# Fitting a nanobody to CD209 antigen-like protein E

A protein surface that mixes aromatic rings with polar and charged groups poses a chemical problem: a binder must cover the rings without stranding polar atoms away from water. Here that surface belongs to CD209 antigen-like protein E from Triplophysa, possibly just one domain of it. Every structure and effect on binding below is computed, not measured.

Target: MDQRSDNFKWVYYNFSFYYFSSEKKSWSNSRQDCKQRGADLVIINSKEEQEFLQKSTAGYYFWIGLRKKKEVWNWIDETTSSTSLWMNGYPRRYNNYCALTSTSGFADDSCNYNYGWICENRVSNRS

Starting nanobody: QVQLQESGGGSVQAGGSLTLSCAASGYISKYSLMGWFRQAPGKENEGVAAIFIIDGKTTYADSVKGRFTISRDNAKDTVYLRMNSLKPEDTAIYYCASVTIDIELNPLYLYWGQGTQVTVSS

The predicted pose of the binder on its target:
């Protein structure tokens, strides 16, 4: 969606709306911001979706809706992650419980660090 | 608040045509998207076609490109889905949806209709 107002910052792709932050926050605070916007942190469930998002990151890292709970990486909708999307050498072994995306794929870091984030409203998710 | 009412569903032979209508009541922001989604038995809900209110730009799922056309009545808050060359795999419940954005706070509001059945027999 090519809206011209600075106040309209949502980008449309394939029946979803995406918000790319200009600020940096912890994973939890990023998720809360998404919820205040009527969305949640992005869930990436196809190669096509990942390619679209990678073009929009401009080489920066952004929090996504993927986190490690009980030693398992899960999306915030409780589905398990695809291992083929991680950057080479990721995820790392310790102290990193939250996931980021960039032009090269997924990375992980401590959830307390501040990064940009991507919110998504996947319109097809009727519930 | 927005209420959506679909009509035009039914049964048709493969190769046939149907036109669905979605009438909206309530305020539709110029920053809204209106569109059609469908859910076949045992499958996830998927987007079919959408139209942006501000500029009339349309978008389609790959599976329906060239066969389906979404349009809007400029004088009314009514959106149409003309479905041509229907195939058995188009059988589904079709839902009208509206995404309305509150530009001041930038949250998204999503509204759904009750659905209309489309059945395509071979």
């Amino acid at each position: 969606m090519d809206q011209r107002s600075d106040n309209f910052k949502w980008v449309y792709y394939n029946f979803s709306f995406y918000y790319f932050s200009s600020e940096k926050k912890s994973w939890s605070n990023s998720r809360q911001d998404c919820k205040q916007r009527g969305a949640d942190l992005v869930i990436i469930n196809s190669k096509e979706e990942q390619e679209f998002l990678q073009k929009s990151t401009a080489g920066y890292y952004f929090w996504i809706g993927l986190r490690k709970k009980k030693e398992v990486w899960n999306w915030i909708d409780e589905t398990t992650s695809s291992t083929s999307l991680w950057m080479n050498g990721y995820p790392r072994r310790y102290n990193n419980y939250c996931a980021l995306t960039s032009t090269s794929g997924f990375a992980d870091d401590s959830c307390n660090y501040n990064y940009g984030w991507i919110c998504e409203n996947r319109v097809s998710n009727r519930s | 608040q927005v209420q959506l009412q679909e009509s035009g569903g039914g049964s048709v032979q493969a190769g046939g045509s149907l036109t669905l209508s979605c009438a909206a009541s309530g305020y539709i922001s110029k920053y809204s998207l209106m569109g059609w989604f469908r859910q076949a038995p045992g499958k996830e809900n998927e987007g079919v076609a959408a139209i942006f209110i501000i500029d009339g730009k349309t978008t389609y799922a790959d599976s329906v490109k060239g066969r389906f056309t979404i349009s809007r009545d400029n004088a009314k808050d009514t959106v149409y889905l003309r479905m041509n060359s229907l195939k058995p795999e188009d059988t589904a419940i079709y839902y009208c949806a509206s995404v309305t954005i509150d530009i001041e706070l930038n949250p998204l509001y999503l509204y759904w209709g009750q659905g209309t059945q489309v059945t395509v027999s071979s």

Numbering is sequential along each chain, rather than by an antibody scheme. Each round makes one change to the template, the best design so far. The starting template has no reliably predicted placement on the target.

## Round 1: I101R

Applied to the template, I101R in CDR3 is predicted to disfavor binding. A branched hydrocarbon becomes a long cation, but neither version docks convincingly, so no contact explains the result.

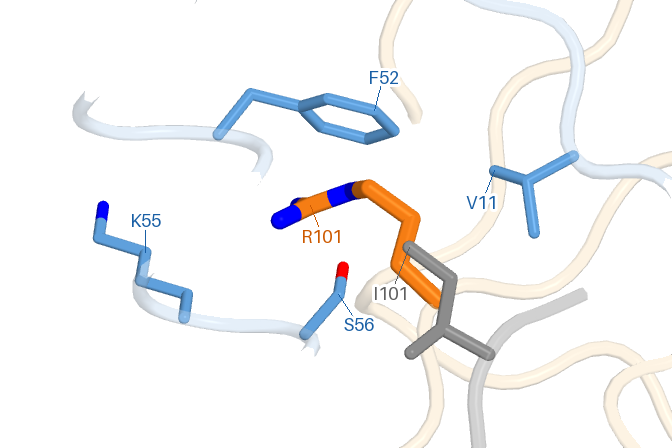
I101R near target Val11, Phe52, Lys55 and Ser56, with the old binder laid onto the new pose; in close-ups the old side chain is gray, the new orange and the target blue. Each close-up shows one of several predicted models, with close polar atoms joined by dashes; the text follows the consensus of the predictions, so the two can differ.

## Round 2: L108H

The L108H variant is modelled as a weaker binder. CDR3 trades leucine for a polar ring, and the placement remains too uncertain to interpret.

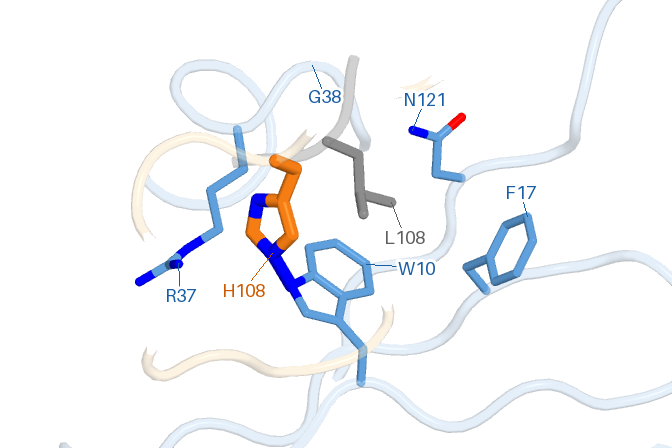
L108H with target Trp10, Phe17, Arg37, Gly38 and Asn121.

## Round 3: L33E

With L33E, the nanobody is expected to bind less strongly. This puts a negative charge in CDR1, again without a trustworthy complex to explain the loss.

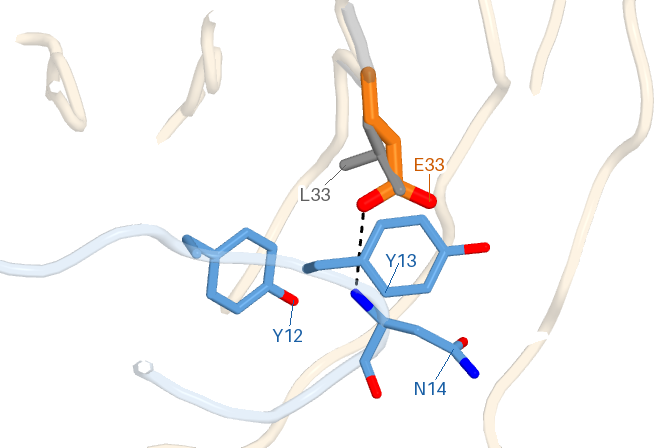
L33E with target Tyr12, Tyr13 and Asn14, the old binder laid onto the new pose.

## Round 4: L110N

L110N, in CDR3, gives a far stronger predicted binder and becomes the template. A defined pose emerges, in which binder Asn110 hydrogen-bonds to Asn121 on a target strand. Leucine's side chain cannot make that bond, whereas an amide both donates and accepts, which may help fix the nanobody in place.

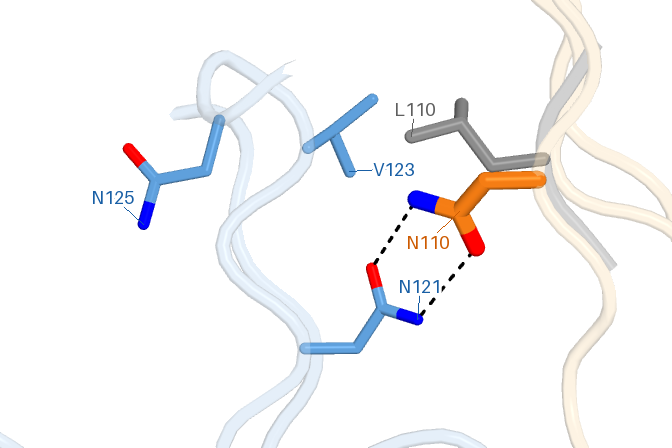
L110N with target Asn121, Val123 and Asn125.

## Round 5: V99W

V99W is predicted to be a far poorer binder than the template. Both valine and tryptophan at this CDR3 position lie against target Phe17 and Val123, and binder Tyr31 now also meets target Asn7. The contacts do not explain the drop, though the indole may be too bulky for a space that valine fits.

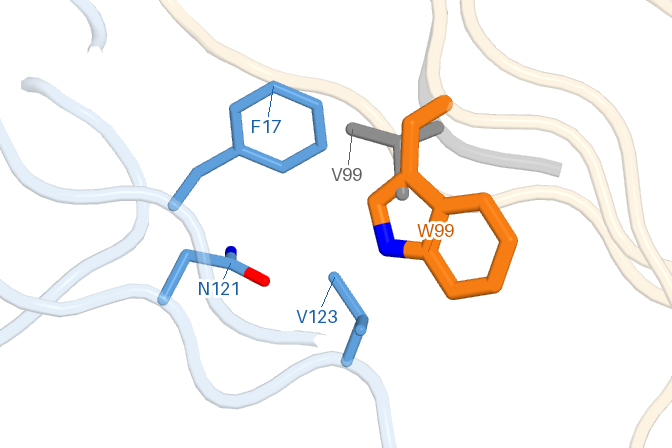
V99W with target Phe17, Asn121 and Val123.

## Round 6: K57Y

K57Y leaves predicted engagement about the same, so the template stays. In CDR2, lysine grazes target Met1, while tyrosine rests against target Arg4. Rings often pair well with arginine, but this contact near the target's N-terminus seems to add little.

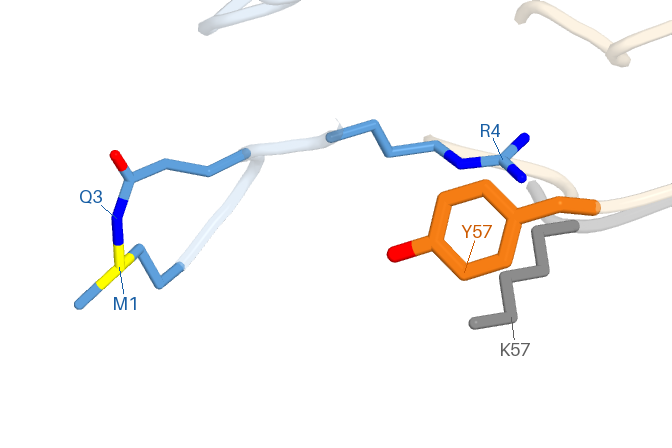
K57Y with target Met1, Gln3 and Arg4.

## Round 7: L33G

L33G strongly disfavors binding in the prediction. In the current template, binder Leu33 sits against target Tyr12 and Phe17; with glycine, the reliable pose disappears. Losing the side chain entirely, or loosening the CDR1 backbone, could be responsible.

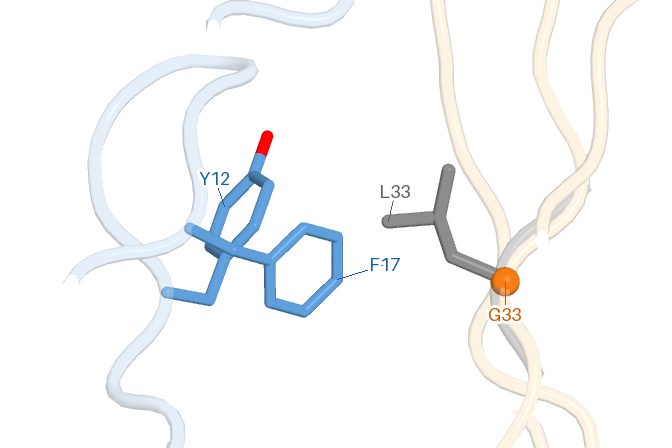
L33G with target Tyr12 and Phe17, the variant laid onto the earlier design's pose.

## Round 8: L33H

The L33H variant appears much weaker in the model. Histidine keeps leucine's contacts with target Tyr12 and Phe17, but binder Phe52 loses its hold on Phe17. One inference is that the rigid ring disturbs the packing around it.

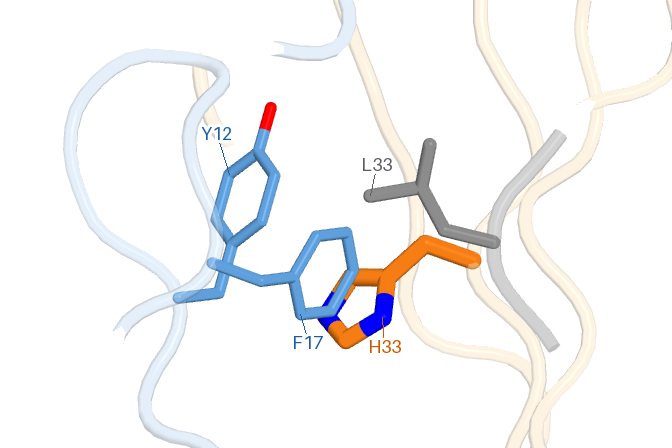
L33H with target Tyr12 and Phe17.

## Round 9: N106G

With N106G in CDR3, the nanobody should bind about as strongly, by prediction, and the template is unchanged. Binder Asn106 has a backbone hydrogen bond to target Trp10, which glycine only brushes; binder Leu105 takes over that bond. Binder Thr59 gains a hydrogen bond to target Tyr12, and binder Ile101 replaces Phe52 and Val99 against target Phe17. Binder Pro107 leaves target Arg37. The gains and losses apparently cancel.

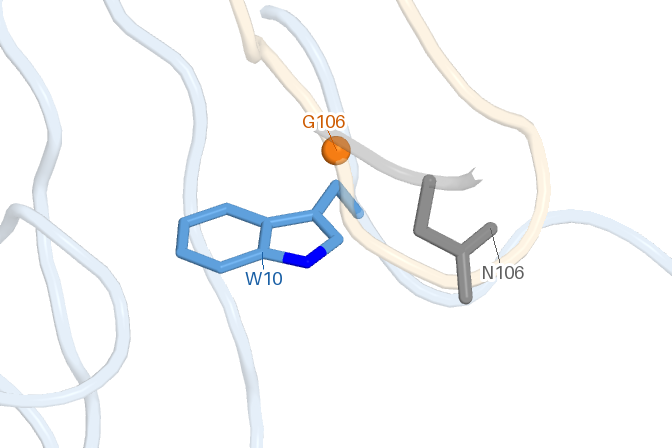
N106G with target Trp10, the old binder laid onto the new pose.

## Round 10: N106T

N106T gives a predicted binder about as effective as the template, which stays. Threonine also exchanges the backbone bond to target Trp10 for a glancing contact, this time without compensation elsewhere. That bond therefore looks dispensable.

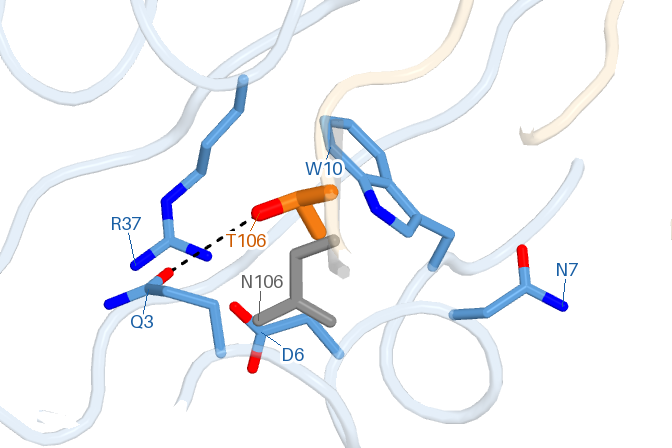
N106T with target Gln3, Asp6, Asn7, Trp10 and Arg37.

## Round 11: L108R

L108R is predicted to fall far below the template. Binder Leu108 nestles against target Trp10, Phe17 and Asn121 and forms a backbone-to-backbone hydrogen bond with target Arg37. Arginine keeps no lasting contact, and the pose shifts, separating binder Pro107 from target Arg37 and binder Trp112 from target Val123. This largely aromatic patch probably prefers a nonpolar occupant, consistent with the earlier histidine result.

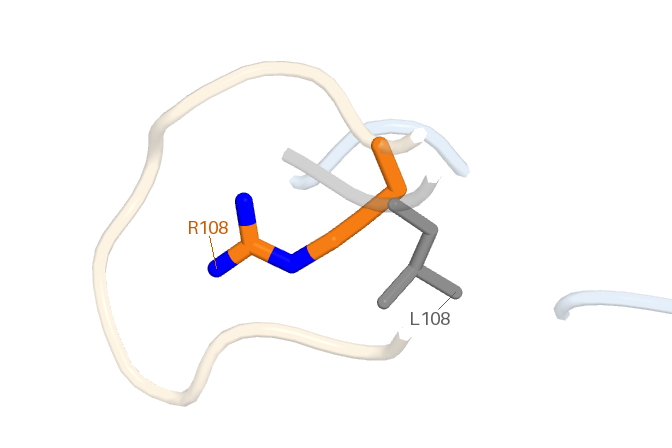
L108R, the old binder laid onto the new pose, with no target residue close enough to draw.

## Round 12: I54L

I54L brings a large predicted loss of engagement. Neither isomer at this CDR2 position holds a steady target contact, yet the pose moves: binder Phe52 leaves target Tyr12, binder Trp112 leaves target Val123, and binder Ile101 reaches target Phe17. The effect seems indirect, perhaps because isoleucine's branching near the backbone shapes the loop.

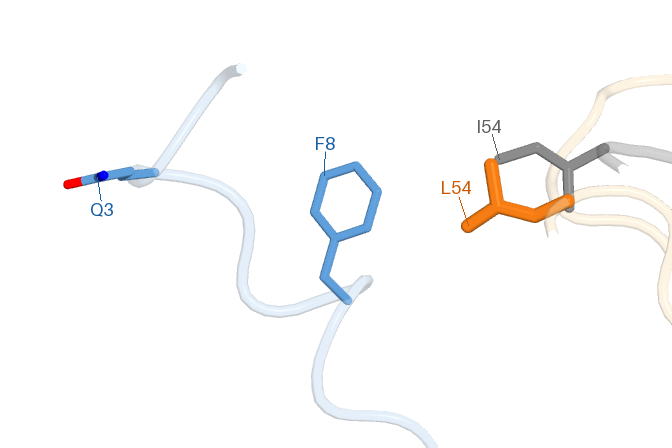
I54L with target Gln3 and Phe8.

## Round 13: P107A

P107A, in CDR3, favors binding in the prediction and becomes the template. Alanine keeps proline's packing against Arg37 on a target helix, while binder Leu105 and Asn106 gain backbone hydrogen bonds to that residue. Removing proline's ring plausibly lets the loop settle where its backbone can reach the arginine.

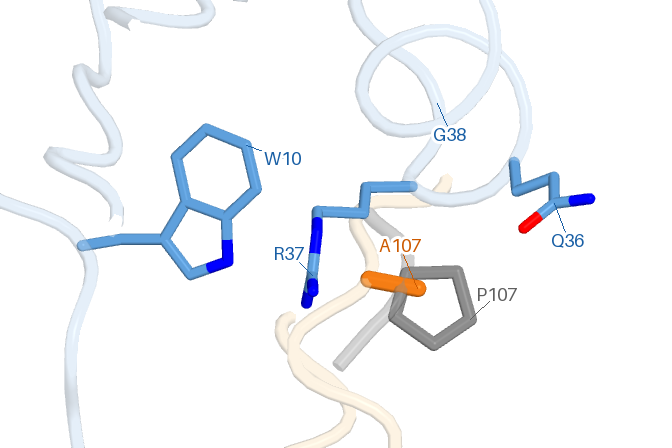
P107A with target Trp10, Gln36, Arg37 and Gly38.

## Round 14: F52T

The F52T variant is modelled as about equal to the template and is not kept. In CDR2, phenylalanine touches target Tyr12 and Phe17, and threonine only Tyr12. New packing of binder Tyr31 on target Phe8, and binder Thr59 on target Phe15, may offset the missing ring.

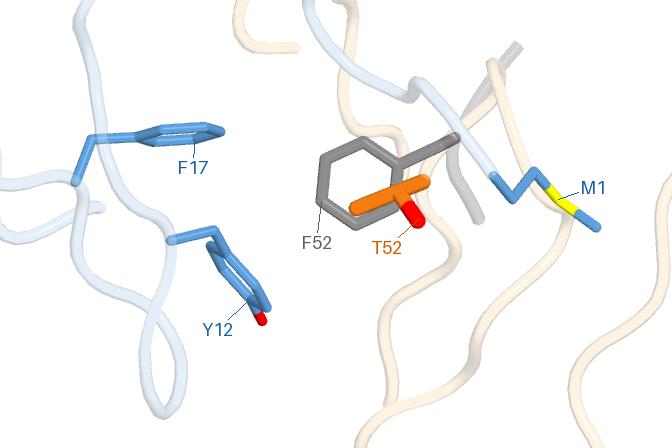
F52T with target Met1, Tyr12 and Phe17.

## Round 15: L33S

With L33S, the nanobody is expected to bind about as strongly, so leucine stays. Serine gives up leucine's packing on target Tyr12 and Phe17, only skimming the latter. Meanwhile, binder Tyr31 meets target Phe8, the backbone of binder Ile103 hydrogen-bonds to target Asn7, and binder Asn106 bonds to the backbone of target Lys9. These gains may compensate. A large hydrophobe is thus not essential here, although glycine and histidine faced an earlier template.

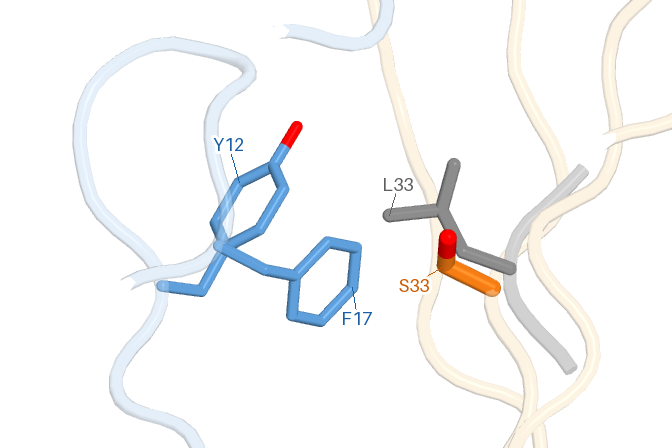
L33S with target Tyr12 and Phe17.

## Round 16: N110H

N110H gives a weaker predicted binder than the template. Histidine retains asparagine's hydrogen bond to target Asn121, adds packing on target Asn121 and Val123, and bonds to the backbone of target Asn125. The contacts do not account for the loss: more of them need not mean a better fit.

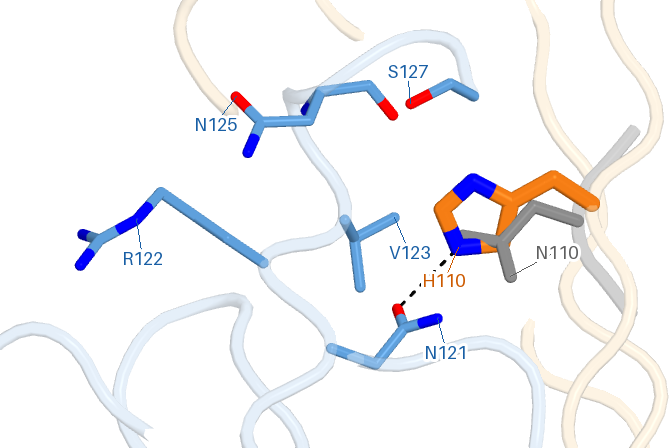
N110H with target Asn121, Arg122, Val123, Asn125 and Ser127.

## Round 17: N110D

N110D is predicted to be far poorer than the template. Aspartate loses the bond to target Asn121 and holds no steady contact, although binder framework residue Asn45 now packs on target Ser124. Aspartate resembles asparagine in shape but is charged and cannot donate a side-chain hydrogen bond. Leucine cannot donate either, while histidine can, so a donor probably matters here.

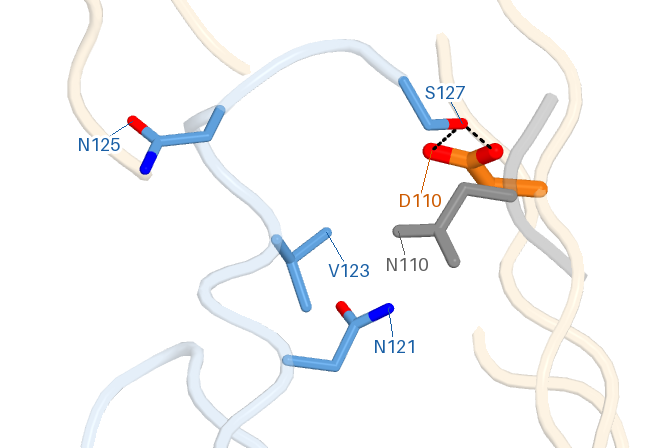
N110D with target Asn121, Val123, Asn125 and Ser127.

## What this target wants

The best design carries L110N and P107A. It has a confidently modelled interface and is predicted to bind far better than the start.

Final nanobody: QVQLQESGGGSVQAGGSLTLSCAASGYISKYSLMGWFRQAPGKENEGVAAIFIIDGKTTYADSVKGRFTISRDNAKDTVYLRMNSLKPEDTAIYYCASVTIDIELNALYNYWGQGTQVTVSS

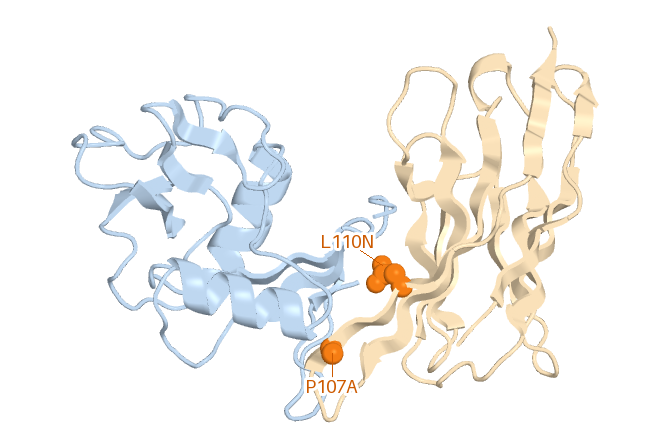
The whole final complex, target pale blue and binder pale orange, with side chains that differ from the start as orange spheres.

The predictions favor a CDR3 that combines close packing with well-placed hydrogen bonds. They prefer a small neutral amide at binder position 110, facing target Asn121, and alanine over proline at 107, where the neighboring backbone engages target Arg37. They also favor leucine at 108, against target Trp10 and Phe17, and compact valine at 99, against target Phe17 and Val123.

Binder Leu33 and Phe52 cover target Tyr12 and Phe17, though serine and threonine, respectively, are tolerated singly. Positions 57 and 106 also accept the changes tried. Binder framework residues Phe37, Asn45, Tyr95 and Trp112 extend the interface along the target's C-terminal stretch, but their importance is untested.

The predictions argue against charge or histidine at binder positions 108 and 110, tryptophan at 99, and glycine or histidine at 33. Arginine at 101 and glutamate at 33 also fare poorly, though only tried before a pose emerged. Finally, they favor keeping binder Ile54, which seems to matter even without a steady contact of its own.